The starting design is a helical minibinder of 77 residues, modelled against orotate phosphoribosyltransferase from Rhizobium. Nothing here is measured in a lab: the structures and the effect of every mutation are computed predictions.

Target sequence: MAELIPAETEILAGLELGGIPLVTAISLEIGLPAAFVRKEAKTYGTCRAIEGQNVSGRRVTFIEDVITTGGAVKDAYHLALGEHAHILAVVCAIWRGDGAPTIQGLPELSVLPVYTKADLENAR

Starting design: SSDLERLVGFLLAQGASPEIVEENLPEFASFSDEQLRRLMAQVGSPELRARMAAGLEEFRAEHGPELEAELERRRRQ

Computed backbone of the complex, before any changes:
């Protein structure tokens, strides 16, 4: 997974829930600082917050566990843009969407899966 | 302190709130002893270890019972 992360990456941002444990492990392994994107704020309604490393002005790569539709990635992308981050890609463990790895409505964001749905079906 | 406690402290030291750590605590607690040990072996800076200890104390003050429950579950394995 670490091999897929763009070399220009300054900060890894894990998306809650599955991305939080994953980004933590990768951050420790490769030495890049981590940020944590909340799914929802507990005391502030449905607002998302980015915790951990400040992402403003930085090159950020998202870390996700499984992507099916990409709605969470799309929401995190816009939140990070609001924080003035430059988002390079999303790296995920598993792409479970149909067809080529891409986020509906966000074709400019590169999606870099370790495994696709077909890879898992063929390997087992 | 255990490697799970050290990982909790690390997350706080990196700027995660106690709330996000508590919400994800079951996922962190599901890491094997070997995975936790390998991850924590990569922490070498005395300054980071000090910040981790402070983070762990902050977490215990707010979510101590949740942490102890996960530690007890792991000990029973």
């Amino acid at each position: 997974m670490a091999e897929l992360i763009p070399a220009e990456t300054e900060i890894l941002a894990g998306l809650e829930l599955g991305g939080i444990p994953l980004v933590t492990a990768i951050s420790l392994e490769i030495g890049l600082p981590a940020a944590f994107v909340r799914k929802e704020a507990k005391t502030y309604g449905t607002c998302r917050a980015i915790e951990g490393q400040n992402v403003s002005g930085r090159r950020v790569t998202f870390i996700e566990d499984v992507i099916t539709t990409g709605g969470a990635v799309k929401d995190a992308y816009h939140l990070a843009l609001g924080e003035h981050a430059h988002i390079l890609a999303v790296v995920c463990a598993i792409w479970r969407g149909d067809g080529a790895p891409t986020i509906q409505g966000l074709p400019e964001l590169s999606v870099l899966p370790v495994y696709t749905k077909a890879d898992l079906e063929n390997a087992r | 302190s255990s490697d799970l406690e050290r990982l909790v402290g690390f997350l706080l030291a990196q700027g995660a709130s106690p709330e996000i750590v508590e919400e994800n605590l079951p996922e962190f607690a599901s890491f094997s002893d070997e995975q936790l040990r390998r991850l924590m072996a990569q922490v070498g800076s005395p300054e980071l270890r000090a910040r981790m200890a402070a983070g762990l104390e902050e977490f215990r003050a707010e979510h101590g019972p949740e942490l102890e429950a996960e530690l007890e579950r792991r000990r029973r394995q």

The binder's Phe10, Leu11, Phe28, Phe31 and Leu39 cover a largely nonpolar helical surface made of target Ile20, Pro21, Thr24, Ala25 and Leu28. Beside it lies a charged patch. There, binder Ser17 hydrogen-bonds to target Glu51, binder Ile20 rests against target Arg38 and Glu51, and binder Glu23 forms a salt bridge with target Arg38 while sitting near the like charge of target Glu16.

What does Ser17→His + Glu23→Tyr do to the starting design?

It makes a far poorer predicted binder, and the starting design stays. The variant has no reliable placement on the target, so its contacts are unknown. A neutral tyrosine cannot keep the salt bridge to target Arg38, which may be costly in this setting.

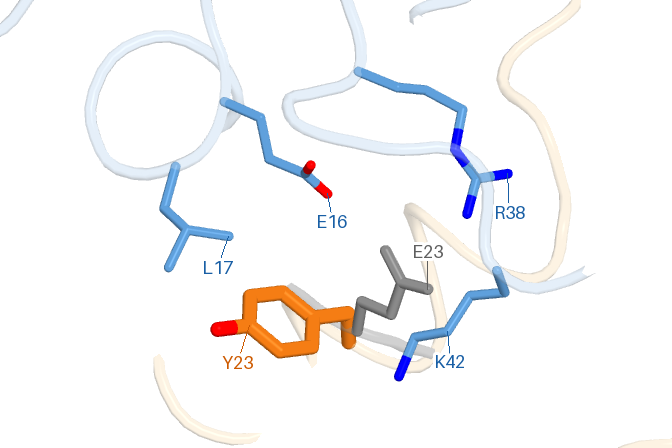
Glu23→Tyr overlaid on the earlier pose, with the old side chain gray, the new one orange, and target Glu16, Leu17, Arg38 and Lys42 blue. Throughout, dashed lines are the polar contacts of just the one model drawn; a bond that most other predictions lack is treated as absent in the text.

How does Phe10→Ser + Phe31→Gly fare?

This is a much poorer predicted binder, with no dependable pose, and it is dropped. Binder Phe10 ordinarily covers target Thr24 and Leu28, and binder Phe31 covers target Pro21. Removing both rings probably takes away much of the nonpolar surface that meets this helix.

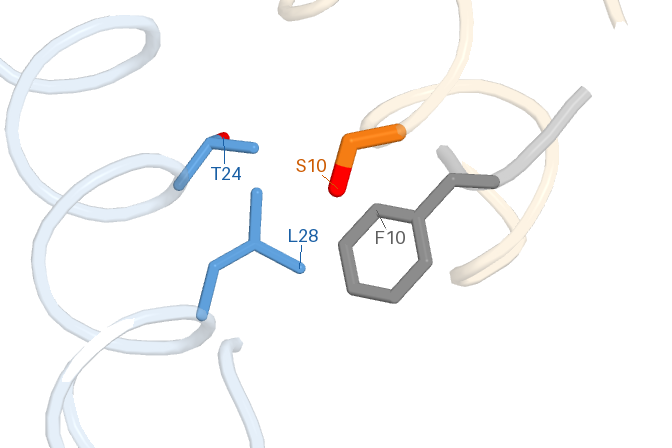
Phe10→Ser beside target Thr24 and Leu28.

What happens with Ile20→Tyr + Phe31→Tyr?

The variant is a far better predicted binder and becomes the best design so far. Binder Tyr20 keeps the isoleucine's contacts with target Arg38 and Glu51, adds target Phe36, and hydrogen-bonds to target Glu16. A ring tipped with a hydroxyl plausibly suits a patch that offers both packing and charged partners. Binder Tyr31 still rests on target Pro21. Elsewhere, binder Gln14 gains a hydrogen bond to the backbone of target Ala34, while binder Gly15 loses one to target Gly52. The two mutations share the credit.

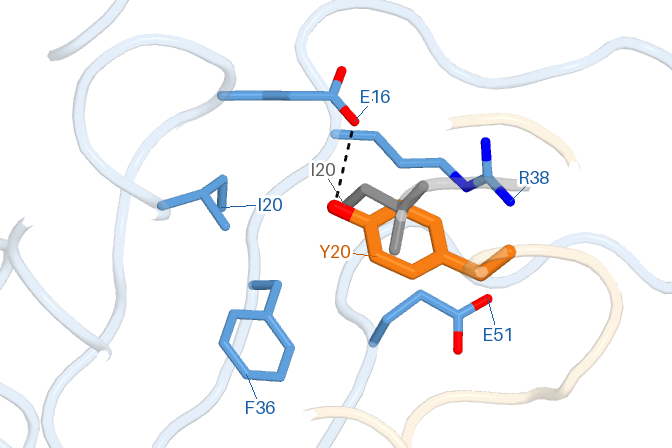
Ile20→Tyr among target Glu16, Ile20, Phe36, Arg38 and Glu51.

With both tyrosines in place, what comes of Tyr20→Ser + Met40→Trp?

The result is a far poorer predicted binder that cannot be placed with confidence, and it is set aside. Serine is probably too short to span target Glu16, Phe36, Arg38 and Glu51 as tyrosine does. Tryptophan may also crowd the spot where binder Met40 meets target Leu28.

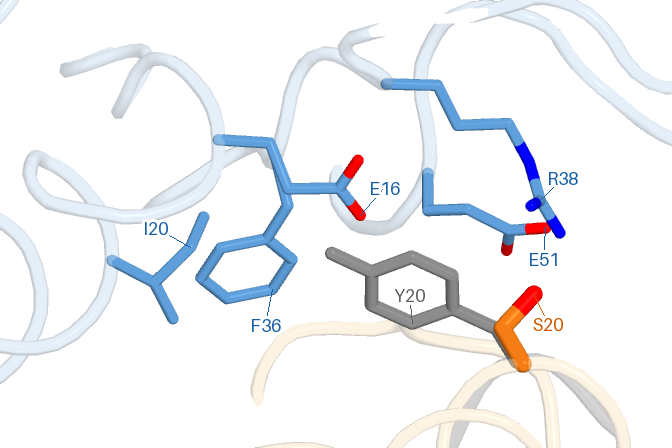
Tyr20→Ser overlaid on the earlier pose, near target Glu16, Phe36, Arg38 and Glu51.

What is the effect of Glu23→Lys + Gln42→Ile?

It gives a much poorer predicted binder with an uncertain pose, and neither mutation is kept. Lysine would bring a positive charge to target Arg38, where the glutamate makes a salt bridge. Isoleucine replaces a flexible polar side chain lying against target Leu28 and Glu29 with a branched, nonpolar one. Either could be responsible.

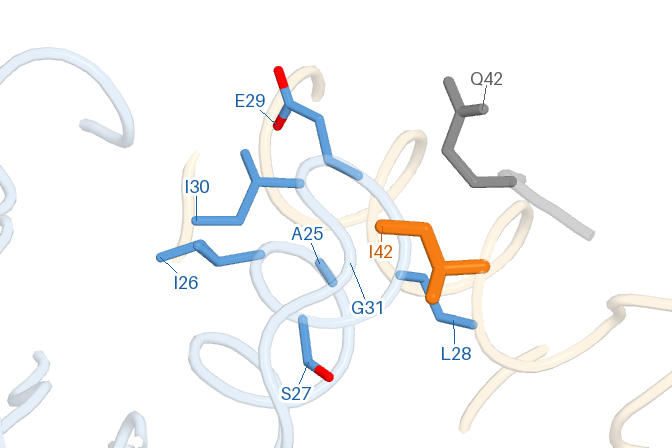
Gln42→Ile overlaid on the earlier pose, beside target Ala25, Leu28 and Glu29.

How does Tyr20→Phe + Tyr31→Phe compare?

It is a poorer predicted binder, so both tyrosines stay. Binder Phe20 still meets target Arg38 and Glu51 and picks up target Leu17 and Ile20, but it loses target Phe36 and the hydrogen bond to target Glu16. Binder Phe31 remains on target Pro21. Only two hydroxyls are removed, so at least one appears useful, and the lost bond points toward binder position 20.

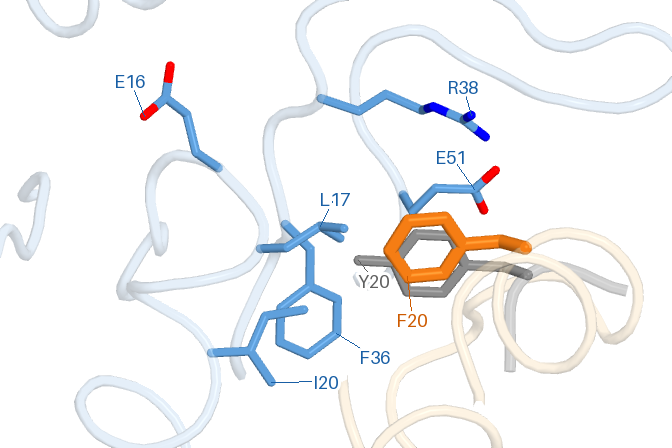
Tyr20→Phe among target Glu16, Leu17, Ile20, Phe36, Arg38 and Glu51.

What does Ser17→His + Glu23→Tyr do to the design carrying Tyr20 and Tyr31?

Here the pair makes a better predicted binder, which becomes the best design so far. Binder His17 retains the serine's hydrogen bonds to target Glu51 and adds packing against it and target Arg48. Binder Tyr23 trades the salt bridge with target Arg38 for contact with target Thr43 and Tyr44. Binder Tyr20 also reaches target Tyr44 while leaving target Phe36, and binder Tyr31 hydrogen-bonds to the backbone of target Leu17.

The same pair is very harmful in the starting design, so its effect depends on the surrounding sequence. One possible reason is that binder Tyr20 and Tyr23 engage the target loop together.

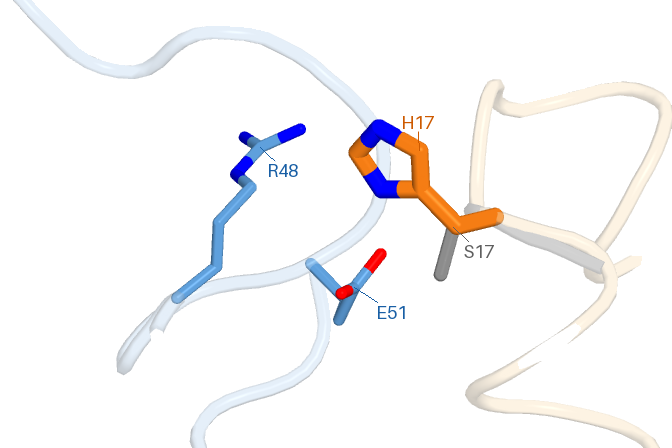
Ser17→His beside target Arg48 and Glu51.

From there, where does His17→Ser + Tyr20→Leu lead?

It leads to a far poorer predicted binder, which is not kept. Serine holds the hydrogen bonds to target Glu51 but gives up the histidine's packing. Leucine touches target Arg38 and Glu51 but misses target Glu16 and Tyr44. Binder Phe10 also loses target Ser27, Ala34 and Phe36, suggesting that the change alters how the binder sits further along the interface.

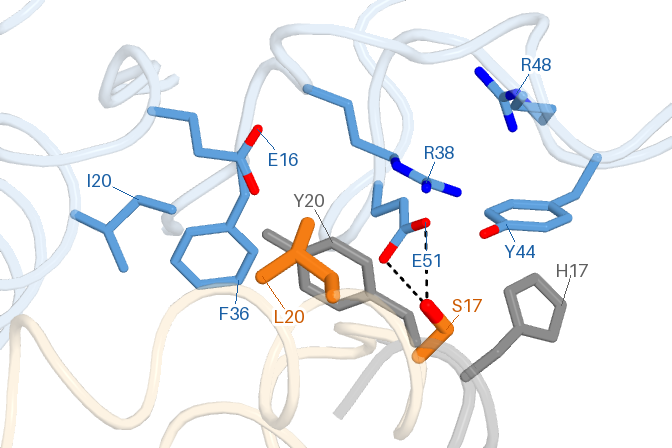
Tyr20→Leu + His17→Ser near target Glu16, Arg38, Tyr44, Arg48 and Glu51.

What about Tyr20→Phe + Tyr23→Glu?

This variant is a poorer predicted binder, and the best design so far stands. Binder Glu23 forms salt bridges with target Arg38 and Lys42 and a hydrogen bond to target Tyr44. These apparently do not make up for what goes: the ring against target Thr43 and Tyr44, binder Tyr20's bond to target Glu16, and binder Tyr31's bond to target Leu17.

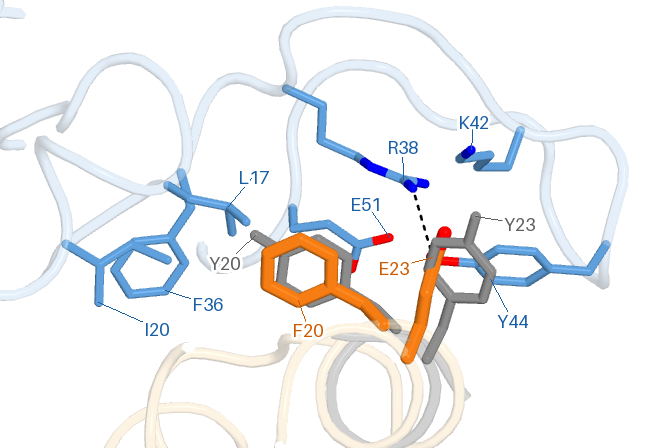
Tyr20→Phe + Tyr23→Glu near target Ile20, Arg38, Lys42, Tyr44 and Glu51.

How does the design respond to Gly15→His + Tyr23→His?

It becomes a much poorer predicted binder with no trustworthy pose, so the pair is discarded. Binder Gly15 only grazes target Gly52, but glycine allows loop shapes that other residues resist. At binder position 23, the smaller, more polar ring may cover target Thr43 and Tyr44 less well.

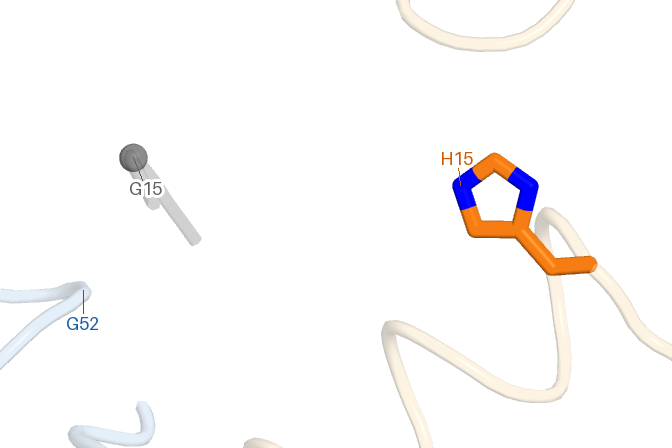
Gly15→His overlaid on the earlier pose, next to target Gly52.

What follows from Ala16→Glu + Glu27→Leu?

The variant is a far poorer predicted binder, its position is unresolved, and it is dropped. Binder Ala16 sits against target Phe36, so glutamate there would put a larger, charged group by a nonpolar ring and near target Glu51. That seems a likelier problem than leucine replacing binder Glu27 against target Leu17, though the trial does not separate them.

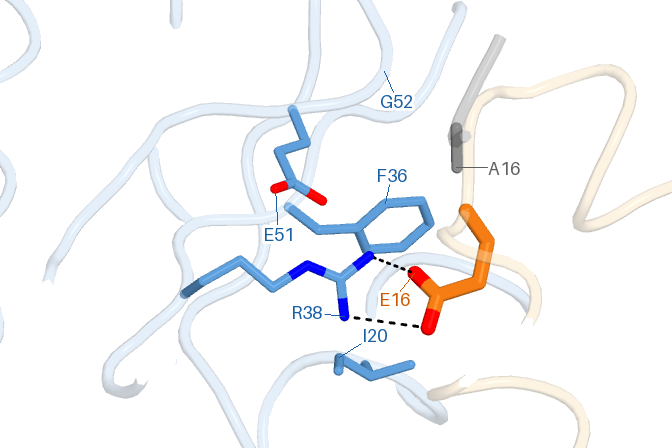
Binder Ala16→Glu near target Phe36, Arg38, Glu51 and Gly52.

How does Gly15→Ala + Arg38→Gln turn out?

It is a much poorer predicted binder, with no clear seat on the target, and is left behind. Binder Arg38 leans on target Ala25, a contact the shorter glutamine might lose. Both replacements of binder Gly15 accompany large losses, consistent with a loop that needs glycine near target Gly52, but each comes with another mutation.

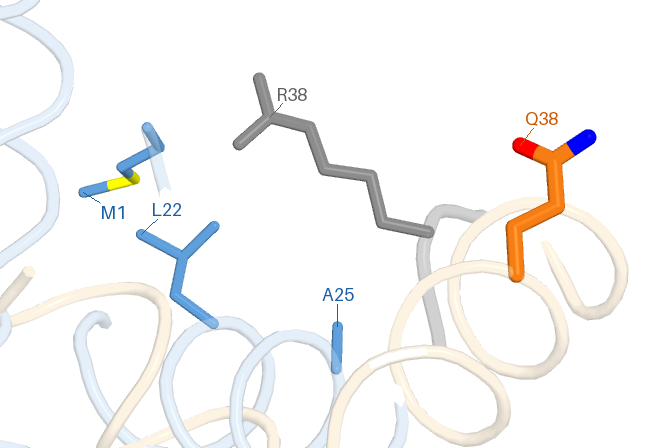
Binder Arg38→Gln overlaid on the earlier pose, near target Met1, Leu22 and Ala25.

What difference does Leu11→Val + Leu39→His make?

It yields a far poorer predicted binder without a reliable pose, and both leucines stay. Binder Leu11 touches target Phe36, and binder Leu39 touches target Thr24. Valine is shorter and less suited to a helix, while histidine brings polarity to a mostly nonpolar surface, so both could weaken the fit.

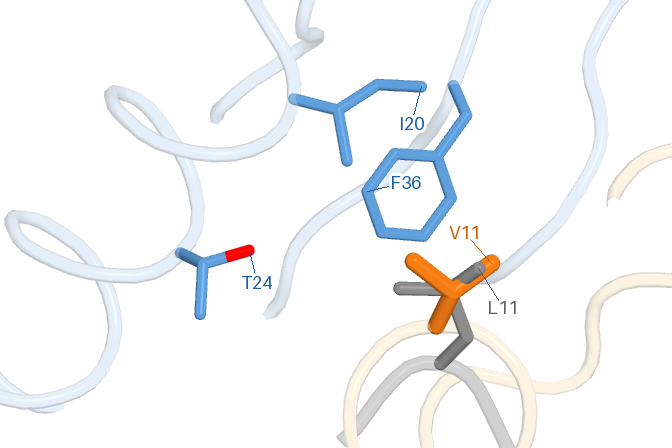
Leu11→Val near target Ile20, Thr24 and Phe36.

And Asn24→Lys + Met52→Leu?

This too is a far poorer predicted binder that cannot be firmly placed, and it is not carried forward. Binder Asn24 only brushes target Glu16, as binder Met52 does target Leu28. Such slight contacts do not explain the loss.

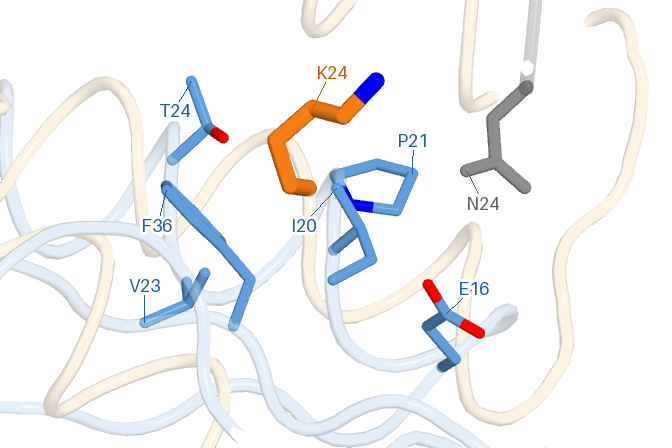
Asn24→Lys overlaid on the earlier pose, near target Glu16, Ile20, Pro21 and Thr24.

What results from Phe10→Ile + Tyr20→Phe?

A much poorer predicted binder results, with an uncertain pose, and the pair is rejected. In the best design so far, binder Phe10 spans target Thr24, Ser27, Leu28, Ala34 and Phe36, an area isoleucine is unlikely to cover. Phenylalanine at binder position 20 again lacks the hydroxyl that bonds to target Glu16.

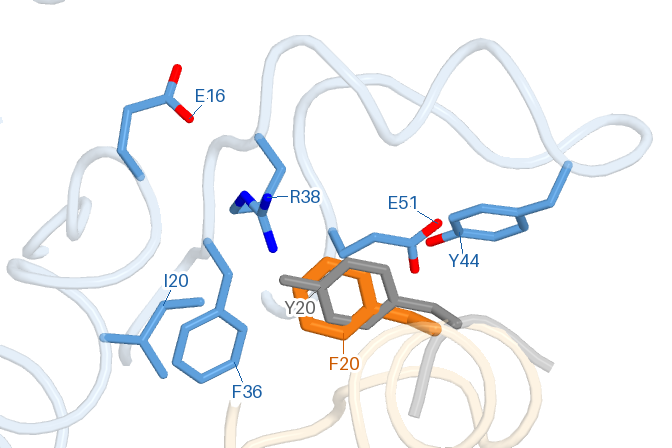
Tyr20→Phe among target Glu16, Phe36, Arg38, Tyr44 and Glu51.

How does Gln35→Arg + Leu39→Val perform?

It is a far poorer predicted binder and is not kept. Binder Gln35 hardly reaches target Pro21, whereas arginine forms a salt bridge with target Asp65. Binder Val39 keeps the leucine's contact with target Thr24 and adds target Pro21 and Ala25. Binder Tyr31 loses its packing against target Leu17, but the contacts do not account for so large a drop.

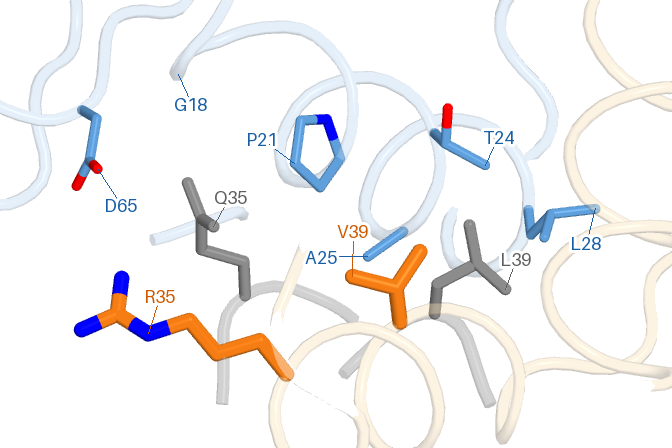
Leu39→Val + Gln35→Arg near target Pro21, Thr24, Ala25 and Asp65.

What does Gln42→His + Val43→Met bring?

It brings a much poorer predicted binder with no settled pose, so nothing changes. Binder Gln42 lies across target Ala25, Leu28 and Glu29, and binder Val43 just skims target Leu28. A rigid ring and a longer neighbour may fit poorly against this end of the target helix.

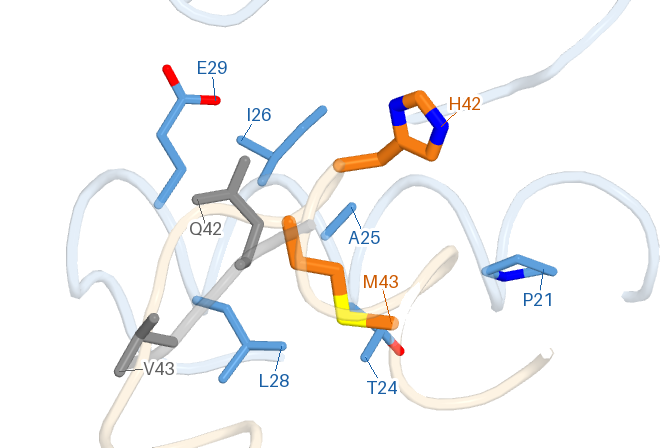
Gln42→His + Val43→Met overlaid on the earlier pose, near target Ala25, Leu28 and Glu29.

What is the outcome of Tyr31→Trp + Met52→Trp?

The variant is a far poorer predicted binder, lacks a dependable placement, and is set aside. Binder Tyr31 rests on target Leu17 and Pro21 and hydrogen-bonds to that leucine's backbone. Tryptophan is bulkier and has no hydroxyl, so it may not reproduce this arrangement. Binder Met52 scarcely meets target Leu28, and a large ring there might instead disturb the binder's own packing.

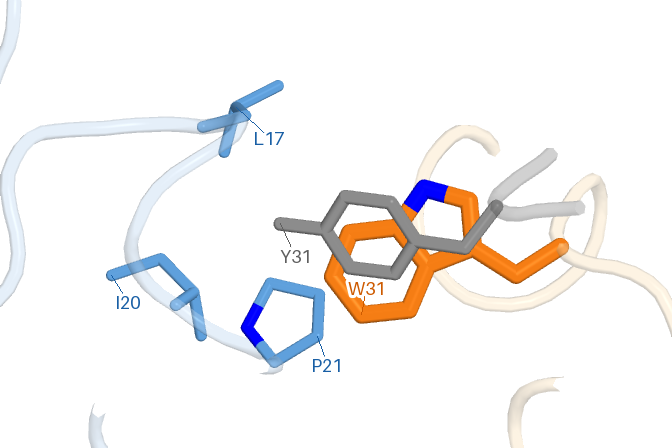
Tyr31→Trp beside target Leu17, Ile20 and Pro21.

Which design is best overall?

It carries Ser17→His + Ile20→Tyr + Glu23→Tyr + Phe31→Tyr. It is a far better predicted binder than the starting design, and its interface is modelled with confidence.

Final design: SSDLERLVGFLLAQGAHPEYVEYNLPEFASYSDEQLRRLMAQVGSPELRARMAAGLEEFRAEHGPELEAELERRRRQ

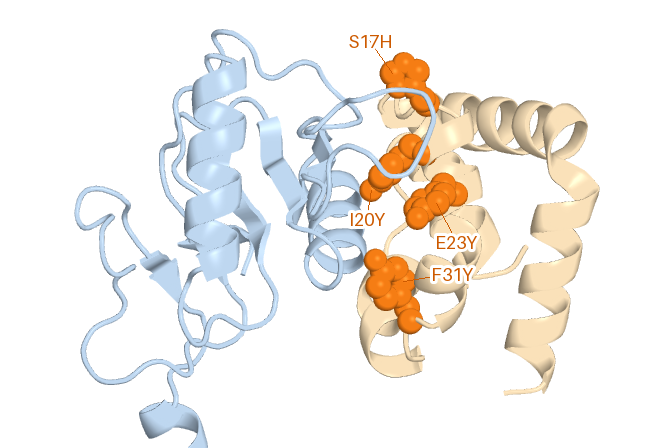
The whole final complex, with the target pale blue, the binder pale orange, and side chains that differ from the start as orange spheres.

What does this target want from a binder?

At the charged patch, the predictions favor rings that combine packing with polar groups. Binder Tyr20 lies against target Arg38, Tyr44 and Glu51 and bonds to target Glu16. Binder His17 meets target Arg48 and Glu51, and binder Tyr23 meets target Thr43 and Tyr44, although that pair helps only in the design already carrying Tyr20 and Tyr31. Binder Tyr31 covers target Pro21 and bonds to the backbone of target Leu17.

Along the target helix and around target Phe36, they favor keeping the binder's nonpolar residues: a broad ring at 10, leucines at 11 and 39, and a small alanine at 16. They also favor leaving binder Gly15 and Gln42 as they are.

The changes to avoid, on these predictions, are shrinking the interface rings, stripping the tyrosine hydroxyls, and putting charge or bulk at the small loop positions. New salt bridges do not guarantee a better predicted binder. Because every trial changes two residues, each preference at a single position remains an inference.